The starting design is a 79-residue minibinder with two helices, modelled against a DUF4157 domain-containing protein from Chloroflexota. Its first helix runs from a cluster of target arginines, past a tryptophan, to a largely hydrophobic target helix, while its second helix leans on the same tryptophan. All structures and binding outcomes here are computed, not measured.

Target: MRDLRTWQAESLANLLAGGPVCQHAARYIIRNSVEIGFARQSTAARWTLGGKIELSSAFYSLETDPASPASLGSIVHEATHLEQGAALALTVAGEVGGWRVEYEARRELGRPIGDPHWGAVYTTPEIPTRGDLRQARREMLRITSYRYLIWLLPLQPNLVTRGVEAVQTILWRKSRA

Starting design: MTEEEKIREELDEEMERFAYENGPLLLEYMINALFVELFGEKDPKGAKKARKRMKKASKKMDKRLKKQEKVLKEMEKRR

Predicted complex (target, then binder):
């Protein structure tokens, strides 16, 4: 059985051995000293304002294969949100970005997501209209177990999400000092 | 516009209104979380109060989410 540092190193090595999306996420995690860990929570993974990625202990553990496309896809998704910053990450537009990147990462890892609702979110235009974002939200809500998290998201960044990003910036600076 | 499209737009607008109305509560939660992180060791009494404010904000948000779920279900029944 691996310890956490070994598990993280092997997971990052598997991302680096992947395609461009997986490699970008791995390099971002390494460059920014992003910690990856496990915590009890309802979603498969989350990002924190302090710059951590937390995989759900309900789904993942040190016994999870560090090459597993599921855990690697979750890591890539949350790293994308850290890179977006909270202002974008806490919006429907930000979630579209996370879903698109995870979808592509799963393809790079040889285990594509077959769910048509994921595919529909993936095809959202890169410069989406409000209607495009509303449609992507509807697709997400059809398959997510965590509907209330989506309900709290504005479509696009606003003063509140930018305020949260200001908090995030302070916490990241503190954690690095 | 069809009746289904109207209901869909009403649901979209209701969700967006809900997100807008709950934004300040989320920000209150996050500001108190920041206080705990920055000053929790230096001011344990202040941190306890901040955690109480976080808990109150979370409970209020949960109540609003449960109410919103009922509203959305009622609007979906109209199709």
């Amino acid at each position: 059985m691996r310890d956490l540092r070994t598990w993280q190193a092997e997971s990052l090595a598997n991302l680096l051995a992947g395609g461009p999306v997986c490699q970008h996420a791995a390099r971002y995690i390494i460059r920014n000293s992003v910690e990856i860990g496990f915590a009890r929570q309802s979603t498969a993974a989350r990002w924190t304002l302090g710059g951590k990625i937390e995989l759900s202990s309900a789904f993942y553990s040190l016994e999870t294969d560090p090459a597993s496309p599921a855990s690697l896809g979750s890591i890539v998704h949350e790293a994308t949100h850290l890179e977006q910053g909270a202002a974008l990450a806490l919006t429907v537009a930000g979630e579209v970005g996370g879903w698109r990147v995870e979808y592509e990462a799963r393809r790079e890892l040889g285990r594509p997501i077959g769910d048509p609702h994921w595919g529909a979110v993936y095809t959202t235009p890169e410069i989406p209209t409000r209607g495009d974002l509303r449609q992507a939200r509807r697709e997400m809500l059809r398959i997510t177990s965590y509907r209330y998290l989506i309900w709290l998201l504005p479509l696009q960044p606003n003063l509140v999400t930018r305020g949260v990003e200001a908090v995030q910036t302070i916490l990241w600076r503190k954690s690095r000092a | 516009m069809t009746e289904e499209e109207k209901i869909r737009e009403e649901l979209d607008e209701e969700m967006e209104r809900f997100a807008y109305e709950n934004g300040p509560l989320l920000l209150e939660y996050m500001i108190n979380a920041l206080f705990v992180e920055l000053f929790g060791e230096k001011d344990p009494k202040g941190a306890k109060k901040a955690r109480k404010r976080m808990k109150k904000a979370s409970k209020k948000m949960d109540k609003r989410l449960k109410k919103q779920e009922k509203v959305l279900k009622e609007m979906e029944k109209r199709r």

Mutated residues belong to the binder, and the partners they touch belong to the target. Each mutant is built on the working design, the best so far, and compared with it.

## Mutant 1

Q: E16 forms salt bridges with target R130, R134 and R137, F18 rests on W151 and L152, and E69 touches W151. Does E16V+F18L+E69R strengthen, weaken or preserve binding?

A: It greatly weakens it, by this estimate, and no reliable placement emerges. Valine cannot pair with arginine, a plausible cause, though the other mutations may contribute.

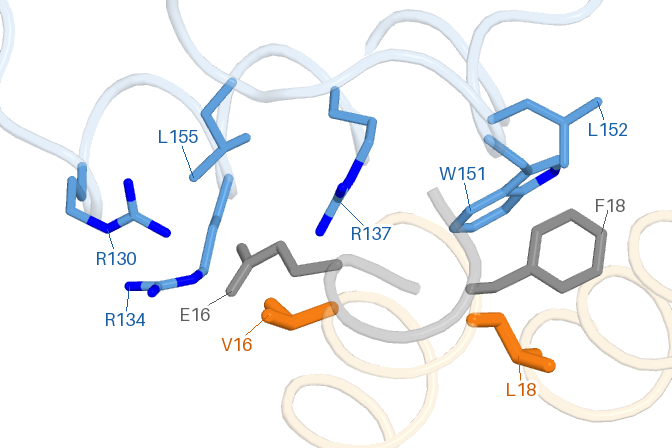
E16V+F18L beside target R130, R134, R137, W151 and L152, with old side chains gray, new ones orange and target residues blue. The close-ups each come from a single predicted structure, whose polar contacts are dashed; a bond that most other predictions lack is treated as absent in the text.

## Mutant 2

Q: E37 lies against target L171 and K174, and E69 against W151. With E37D+E69D, is binding tightened or loosened?

A: Loosened, in the prediction, and the pose becomes uncertain. Aspartate keeps the charge but is one carbon shorter, so lost reach may matter.

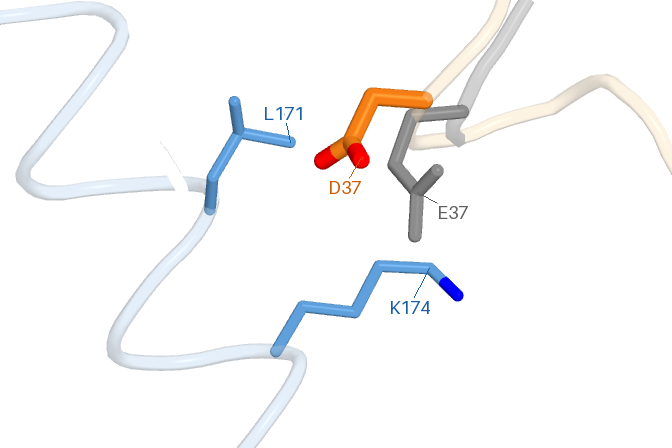
E37D, overlaid on the earlier pose, near target L171 and K174.

## Mutant 3

Q: E16 pairs with the target arginines, F18 covers W151, and E37 and L38 both touch K174. True or false: E16Q+F18Y+E37A+L38A would outperform the working design.

A: False, it is predicted to underperform badly, with no dependable pose. Glutamine removes a charge and the alanines remove contact surface, perhaps weakening both ends of the interface.

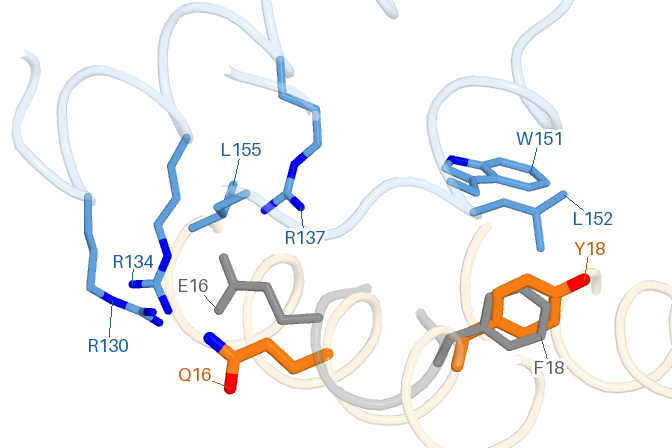
E16Q+F18Y, overlaid on the earlier pose, near target R130, R134, R137 and W151.

## Mutant 4

Q: Besides E16 at the arginines and F18 on W151, A19 grazes target residues 151–154 and L38 meets I170 and K174. Does E16N+F18L+A19G+L38K compromise recognition?

A: Yes, predicted recognition suffers severely, and the binder cannot be placed with confidence. Position 16 again loses its charge, while glycine may loosen the helix and lysine may repel target K174.

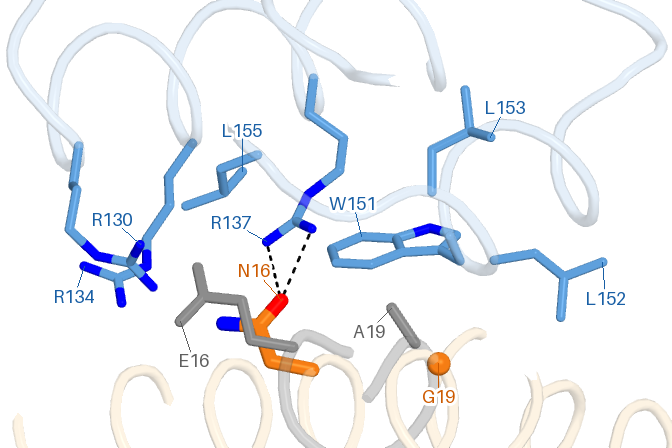
E16N+A19G near target R130, R134, R137 and W151.

## Mutant 5

Q: A19 skims the target's W151–P154 stretch, and L27 sits against G163. Is A19L+L27W worth pursuing?

A: No, it is expected to bind far worse, and its placement is unresolved. Both side chains grow, so crowding is a reasonable guess.

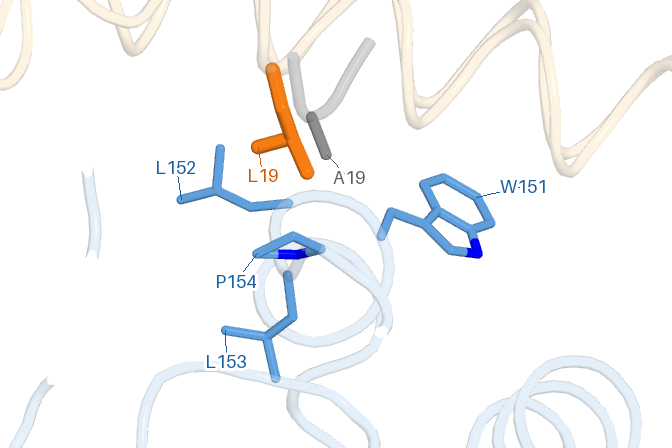
A19L beside target W151, L152, L153 and P154.

## Mutant 6

Q: D12 pairs with target R137 and R138, L34 nestles against V167, I170 and L171, and L38 touches I170 and K174. Does D12E+L34V+L38N strengthen, weaken or preserve binding?

A: It weakens it sharply, by this estimate, leaving no trustworthy pose. The charge survives, so the acid's extra length or the loss of the leucines may be responsible.

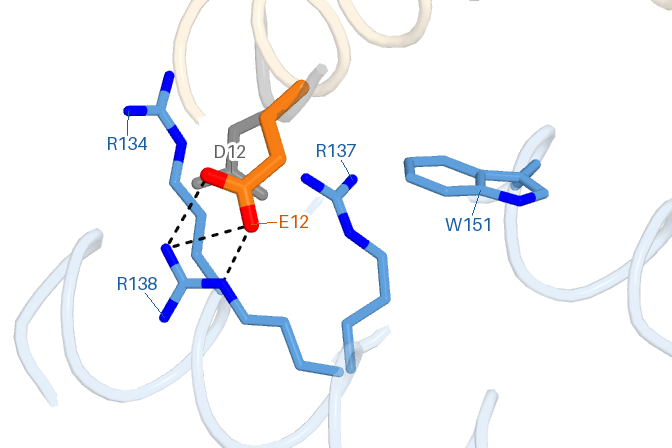
D12E near target R134, R137 and R138.

## Mutant 7

Q: A19 lightly touches the target near L153, while L34 and E37 share L171. With A19P+L34W+E37L, is binding tightened or loosened?

A: Much loosened, by the look of the model, which settles on no clear arrangement. Proline interrupts a helix's backbone hydrogen bonds, and tryptophan may be too bulky here.

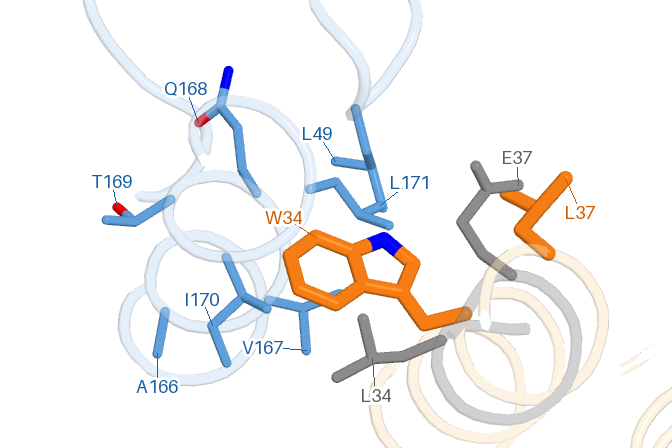
L34W+E37L, overlaid on the earlier pose, near target L49, V167, I170 and L171.

## Mutant 8

Q: A19 brushes target residues 151–154, L27 meets G163, and E69 and L72 touch W151. True or false: A19R+L27N+E69D+L72Y would outperform the working design.

A: False, it is computed to fall far short, without a credible pose. Arginine brings bulk and positive charge near target R137, but any of the four mutations could be to blame.

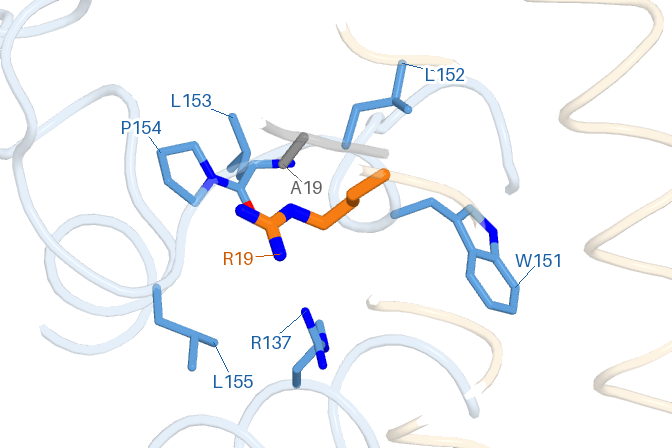
A19R near target R137, W151, L153 and P154.

## Mutant 9

Q: D12 bridges target R137 and R138, A19 grazes L153 and its neighbours, and L72 rests on W151. Does D12Q+A19I+L72I compromise recognition?

A: Yes, heavily, according to the prediction, and the docking is uncertain. Glutamine cannot form salt bridges. Every replacement of A19 has also fared poorly, though always alongside other mutations.

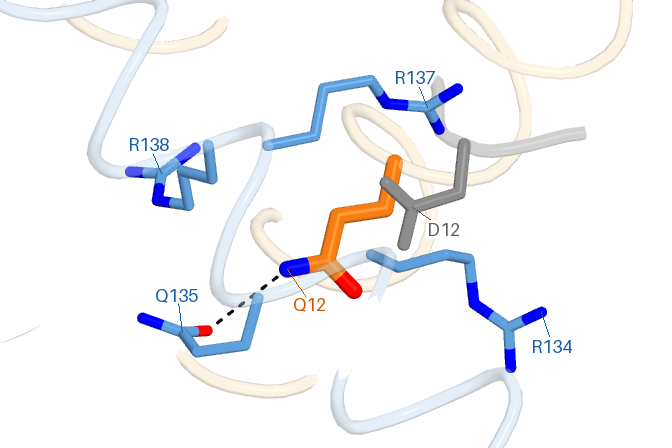
D12Q near target R134, R137 and R138.

## Mutant 10

Q: E16 pairs with three target arginines and F18 covers W151 and L152, while D62 and R64 have no lasting target contact. Is E16D+F18N+D62K+R64E worth pursuing?

A: Yes, it is predicted to bind better, and it becomes the working design. D16 keeps all three salt bridges, N18 only grazes W151, and K62 and E64 remain out of contact.

Elsewhere, binder A19 gains contact with L153, Q68 with W151 and E69 with Y146. The shorter acid and smaller N18 may let the helices sit closer, though no single mutation can be credited.

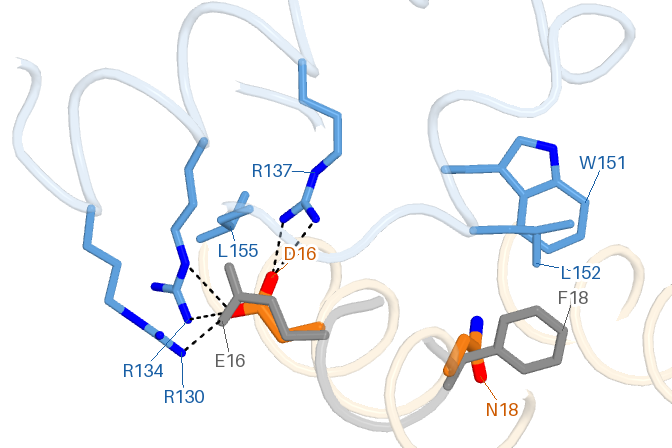
E16D+F18N beside target R130, R134, R137, W151 and L152.

## Mutant 11

Q: L34 lies against target V167, I170 and L171, and K42 makes no steady contact. Does L34N+K42R strengthen, weaken or preserve binding?

A: It greatly strengthens it, by this estimate, and both mutations are carried forward. The binder shifts, with N34 touching L49 and L171 and hydrogen-bonding to the backbone of target G50. R42 bonds to the backbone of S175, and binder N18 to that of W151.

Binder D12 loses its salt bridge to R137, and M30 trades V164 for L90. Hydrogen bonds demand particular geometry, so the new ones may hold the helix in place more precisely than greasy contacts alone.

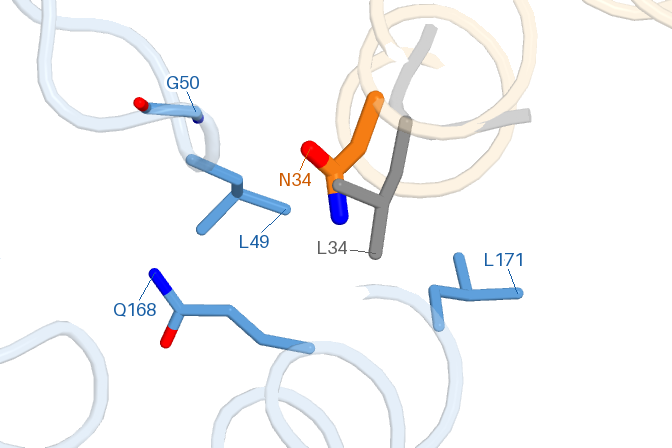
L34N near target L49, G50, Q168 and L171, with the old binder overlaid on the new pose.

## Mutant 12

Q: R42 bonds to the backbone of target S175, and L65 sits against Y146, R147 and W151. With R42Q+L65D, is binding tightened or loosened?

A: Loosened considerably, in the model. Q42 loses hold of the target, and binder I31 leaves V164 and V167. D65 gains a salt bridge with R147 but gives up W151, so the new ion pair apparently cannot repay the losses.

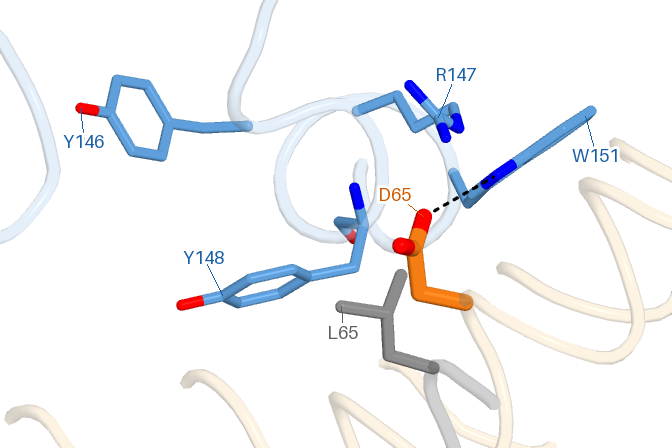
L65D among target Y146, R147, Y148 and W151.

## Mutant 13

Q: E13 only brushes target R134, while L65 contacts Y146, R147 and W151. True or false: E13D+L65A would outperform the working design.

A: False, the two are predicted to roughly tie, so the working design stays. D13 pairs with R134, binder E69 pairs with R147, and A65 touches Y148 and W151. Leucine seems dispensable at 65, although the added salt bridges could mask a cost.

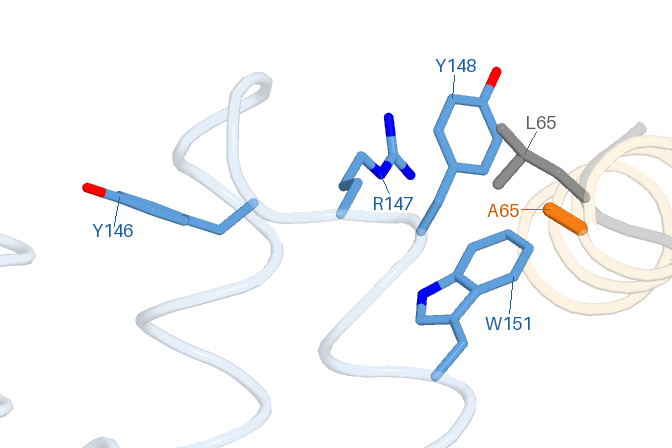
L65A among target Y146, R147, Y148 and W151.

## Mutant 14

Q: D16 bridges target R130, R134 and R137, and N18 bonds to the W151 backbone. Does D16E+N18M compromise recognition?

A: Yes, modelled recognition drops steeply, and no firm pose remains. Methionine cannot make asparagine's hydrogen bond, and glutamate, although present in the starting design, may be too long for the shifted arrangement.

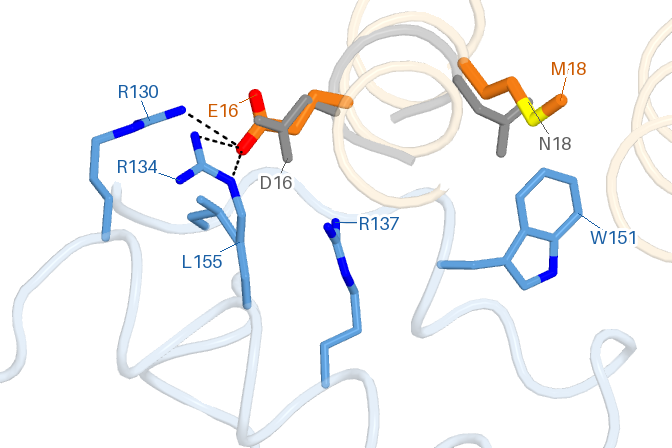
D16E+N18M near target R130, R134, R137 and W151.

## Mutant 15

Q: R8 lies against the like-charged target R138, Q68 touches W151, and E69 touches Y146. Is R8I+Q68I+E69K worth pursuing?

A: Yes, it is expected to bind better, and it takes over as the working design. Each new side chain keeps its predecessor's partner. Binder L72 gains L141 as M15 loses it, and M75 reaches R138. Relief of charge repulsion at 8 and a greasier neighbour for W151 are plausible reasons, neither tested alone.

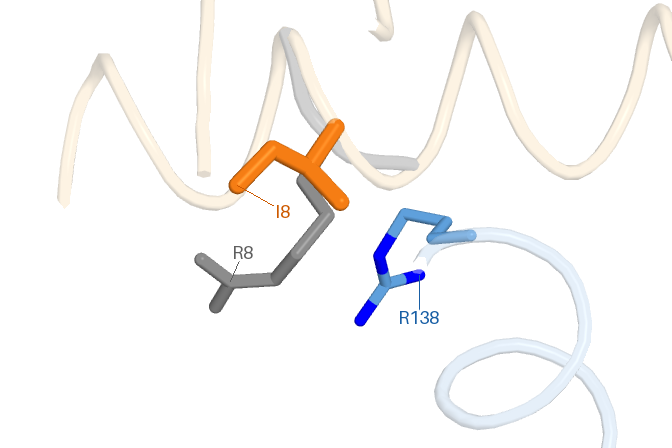
R8I beside target R138.

## Mutant 16

Q: M15 rests on target R137 and W151, and N22 grazes L152. M30 meets W47, L49 and L90, and L38 meets L171, W172 and S175. Does M15K+N22K+M30L+L38W strengthen, weaken or preserve binding?

A: It weakens it greatly, by this estimate, and the binder shifts. K15 bonds to the backbone of W151 and L153 but puts positive charge beside R137, while binder N18 loses its hydrogen bond. K22 finds no partner, L30 loses W47, and W38 trades L171 and S175 for R176. Repulsion and poorer packing probably outweigh the gains.

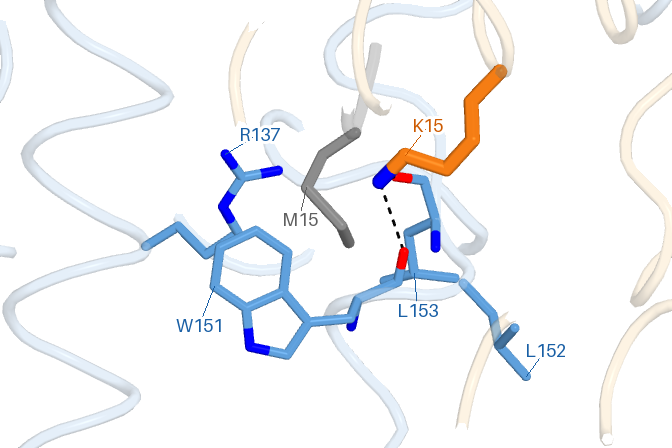
M15K near target R137, W151, L152 and L153, with the old binder overlaid on the new pose.

## Mutant 17

Q: E13 skims target R134, N34 bonds to the G50 backbone, and F39 lies against L171, K174 and S175. With E13W+N34L+F39Y, is binding tightened or loosened?

A: Drastically loosened, by the look of the prediction, which cannot place the binder reliably. Restoring leucine removes the hydrogen bond to G50, a likely cost, though either new aromatic could also interfere.

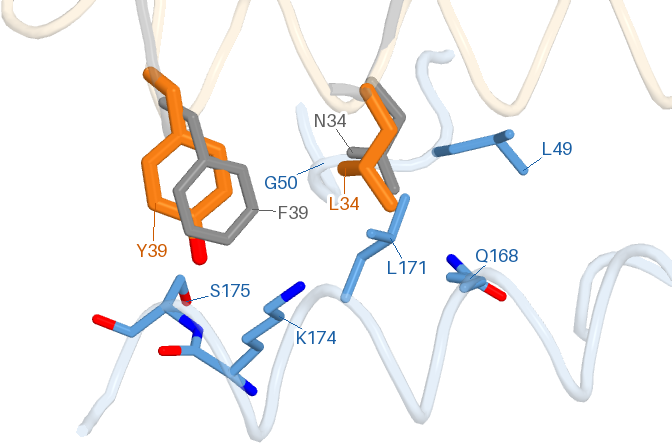
N34L+F39Y, overlaid on the earlier pose, near target L49, G50, L171, K174 and S175.

## Mutant 18

Q: R42 bonds to the backbone of target S175 and A177, and L72 touches L141 and Y146. True or false: R42F+L72M would outperform the working design.

A: False, it is predicted to do far worse. Neither new side chain holds a contact, and binder F39 and K69 lose S175 and Y146 respectively. Like lysine and glutamine, phenylalanine fails to engage the target from position 42, suggesting that arginine's reach and multiple hydrogen-bond donors matter.

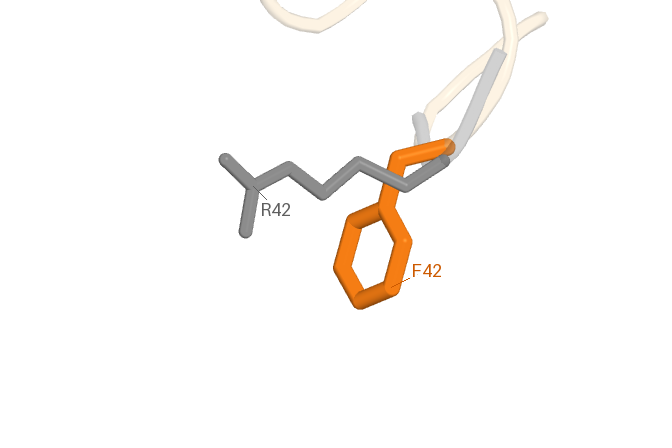
R42F, with the old binder overlaid on the new pose and no target residue near enough to be drawn.

## What the predictions favor

The best design is mutant 15, which carries R8I+E16D+F18N+L34N+K42R+D62K+R64E+Q68I+E69K. It has a confidently modelled interface and is predicted to bind far better than the start.

Final design: MTEEEKIIEELDEEMDRNAYENGPLLLEYMINANFVELFGERDPKGAKKARKRMKKASKKMKKELKKIKKVLKEMEKRR

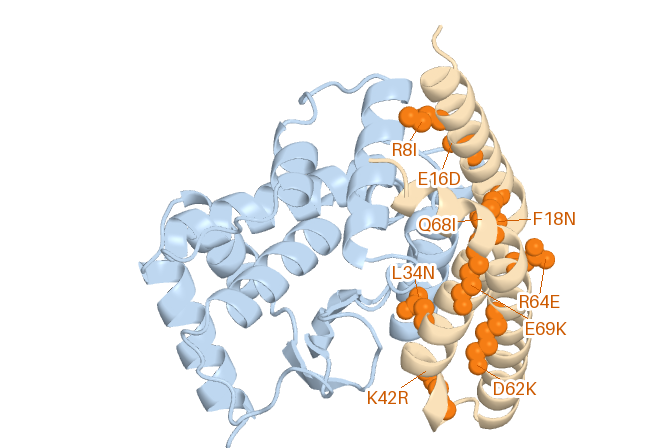
The final complex, with the target pale blue, the binder pale orange and side chains that differ from the start as orange spheres.

The predictions favor short acids at binder positions 12 and 16, facing target R130, R134, R137 and R138, with uncharged hydrophobic residues nearby at 8 and 15. They also favor side chains that hydrogen-bond to the target's backbone: N18 to W151, N34 to G50, and R42 to S175 and A177.

Hydrophobic packing fills the space between these anchors. Binder L27, M30 and I31 cover the patch around target L49, L90 and V164, L38 and F39 meet L171, and L65, I68 and L72 line W151, Y146 and L141. Position 65 appears to tolerate alanine.

The predictions argue against removing the acids, adding positive charge beside the arginines, replacing A19, or exchanging the backbone anchors for greasy side chains. Because every mutant combines several mutations, these preferences are firmer as a pattern than at any single position.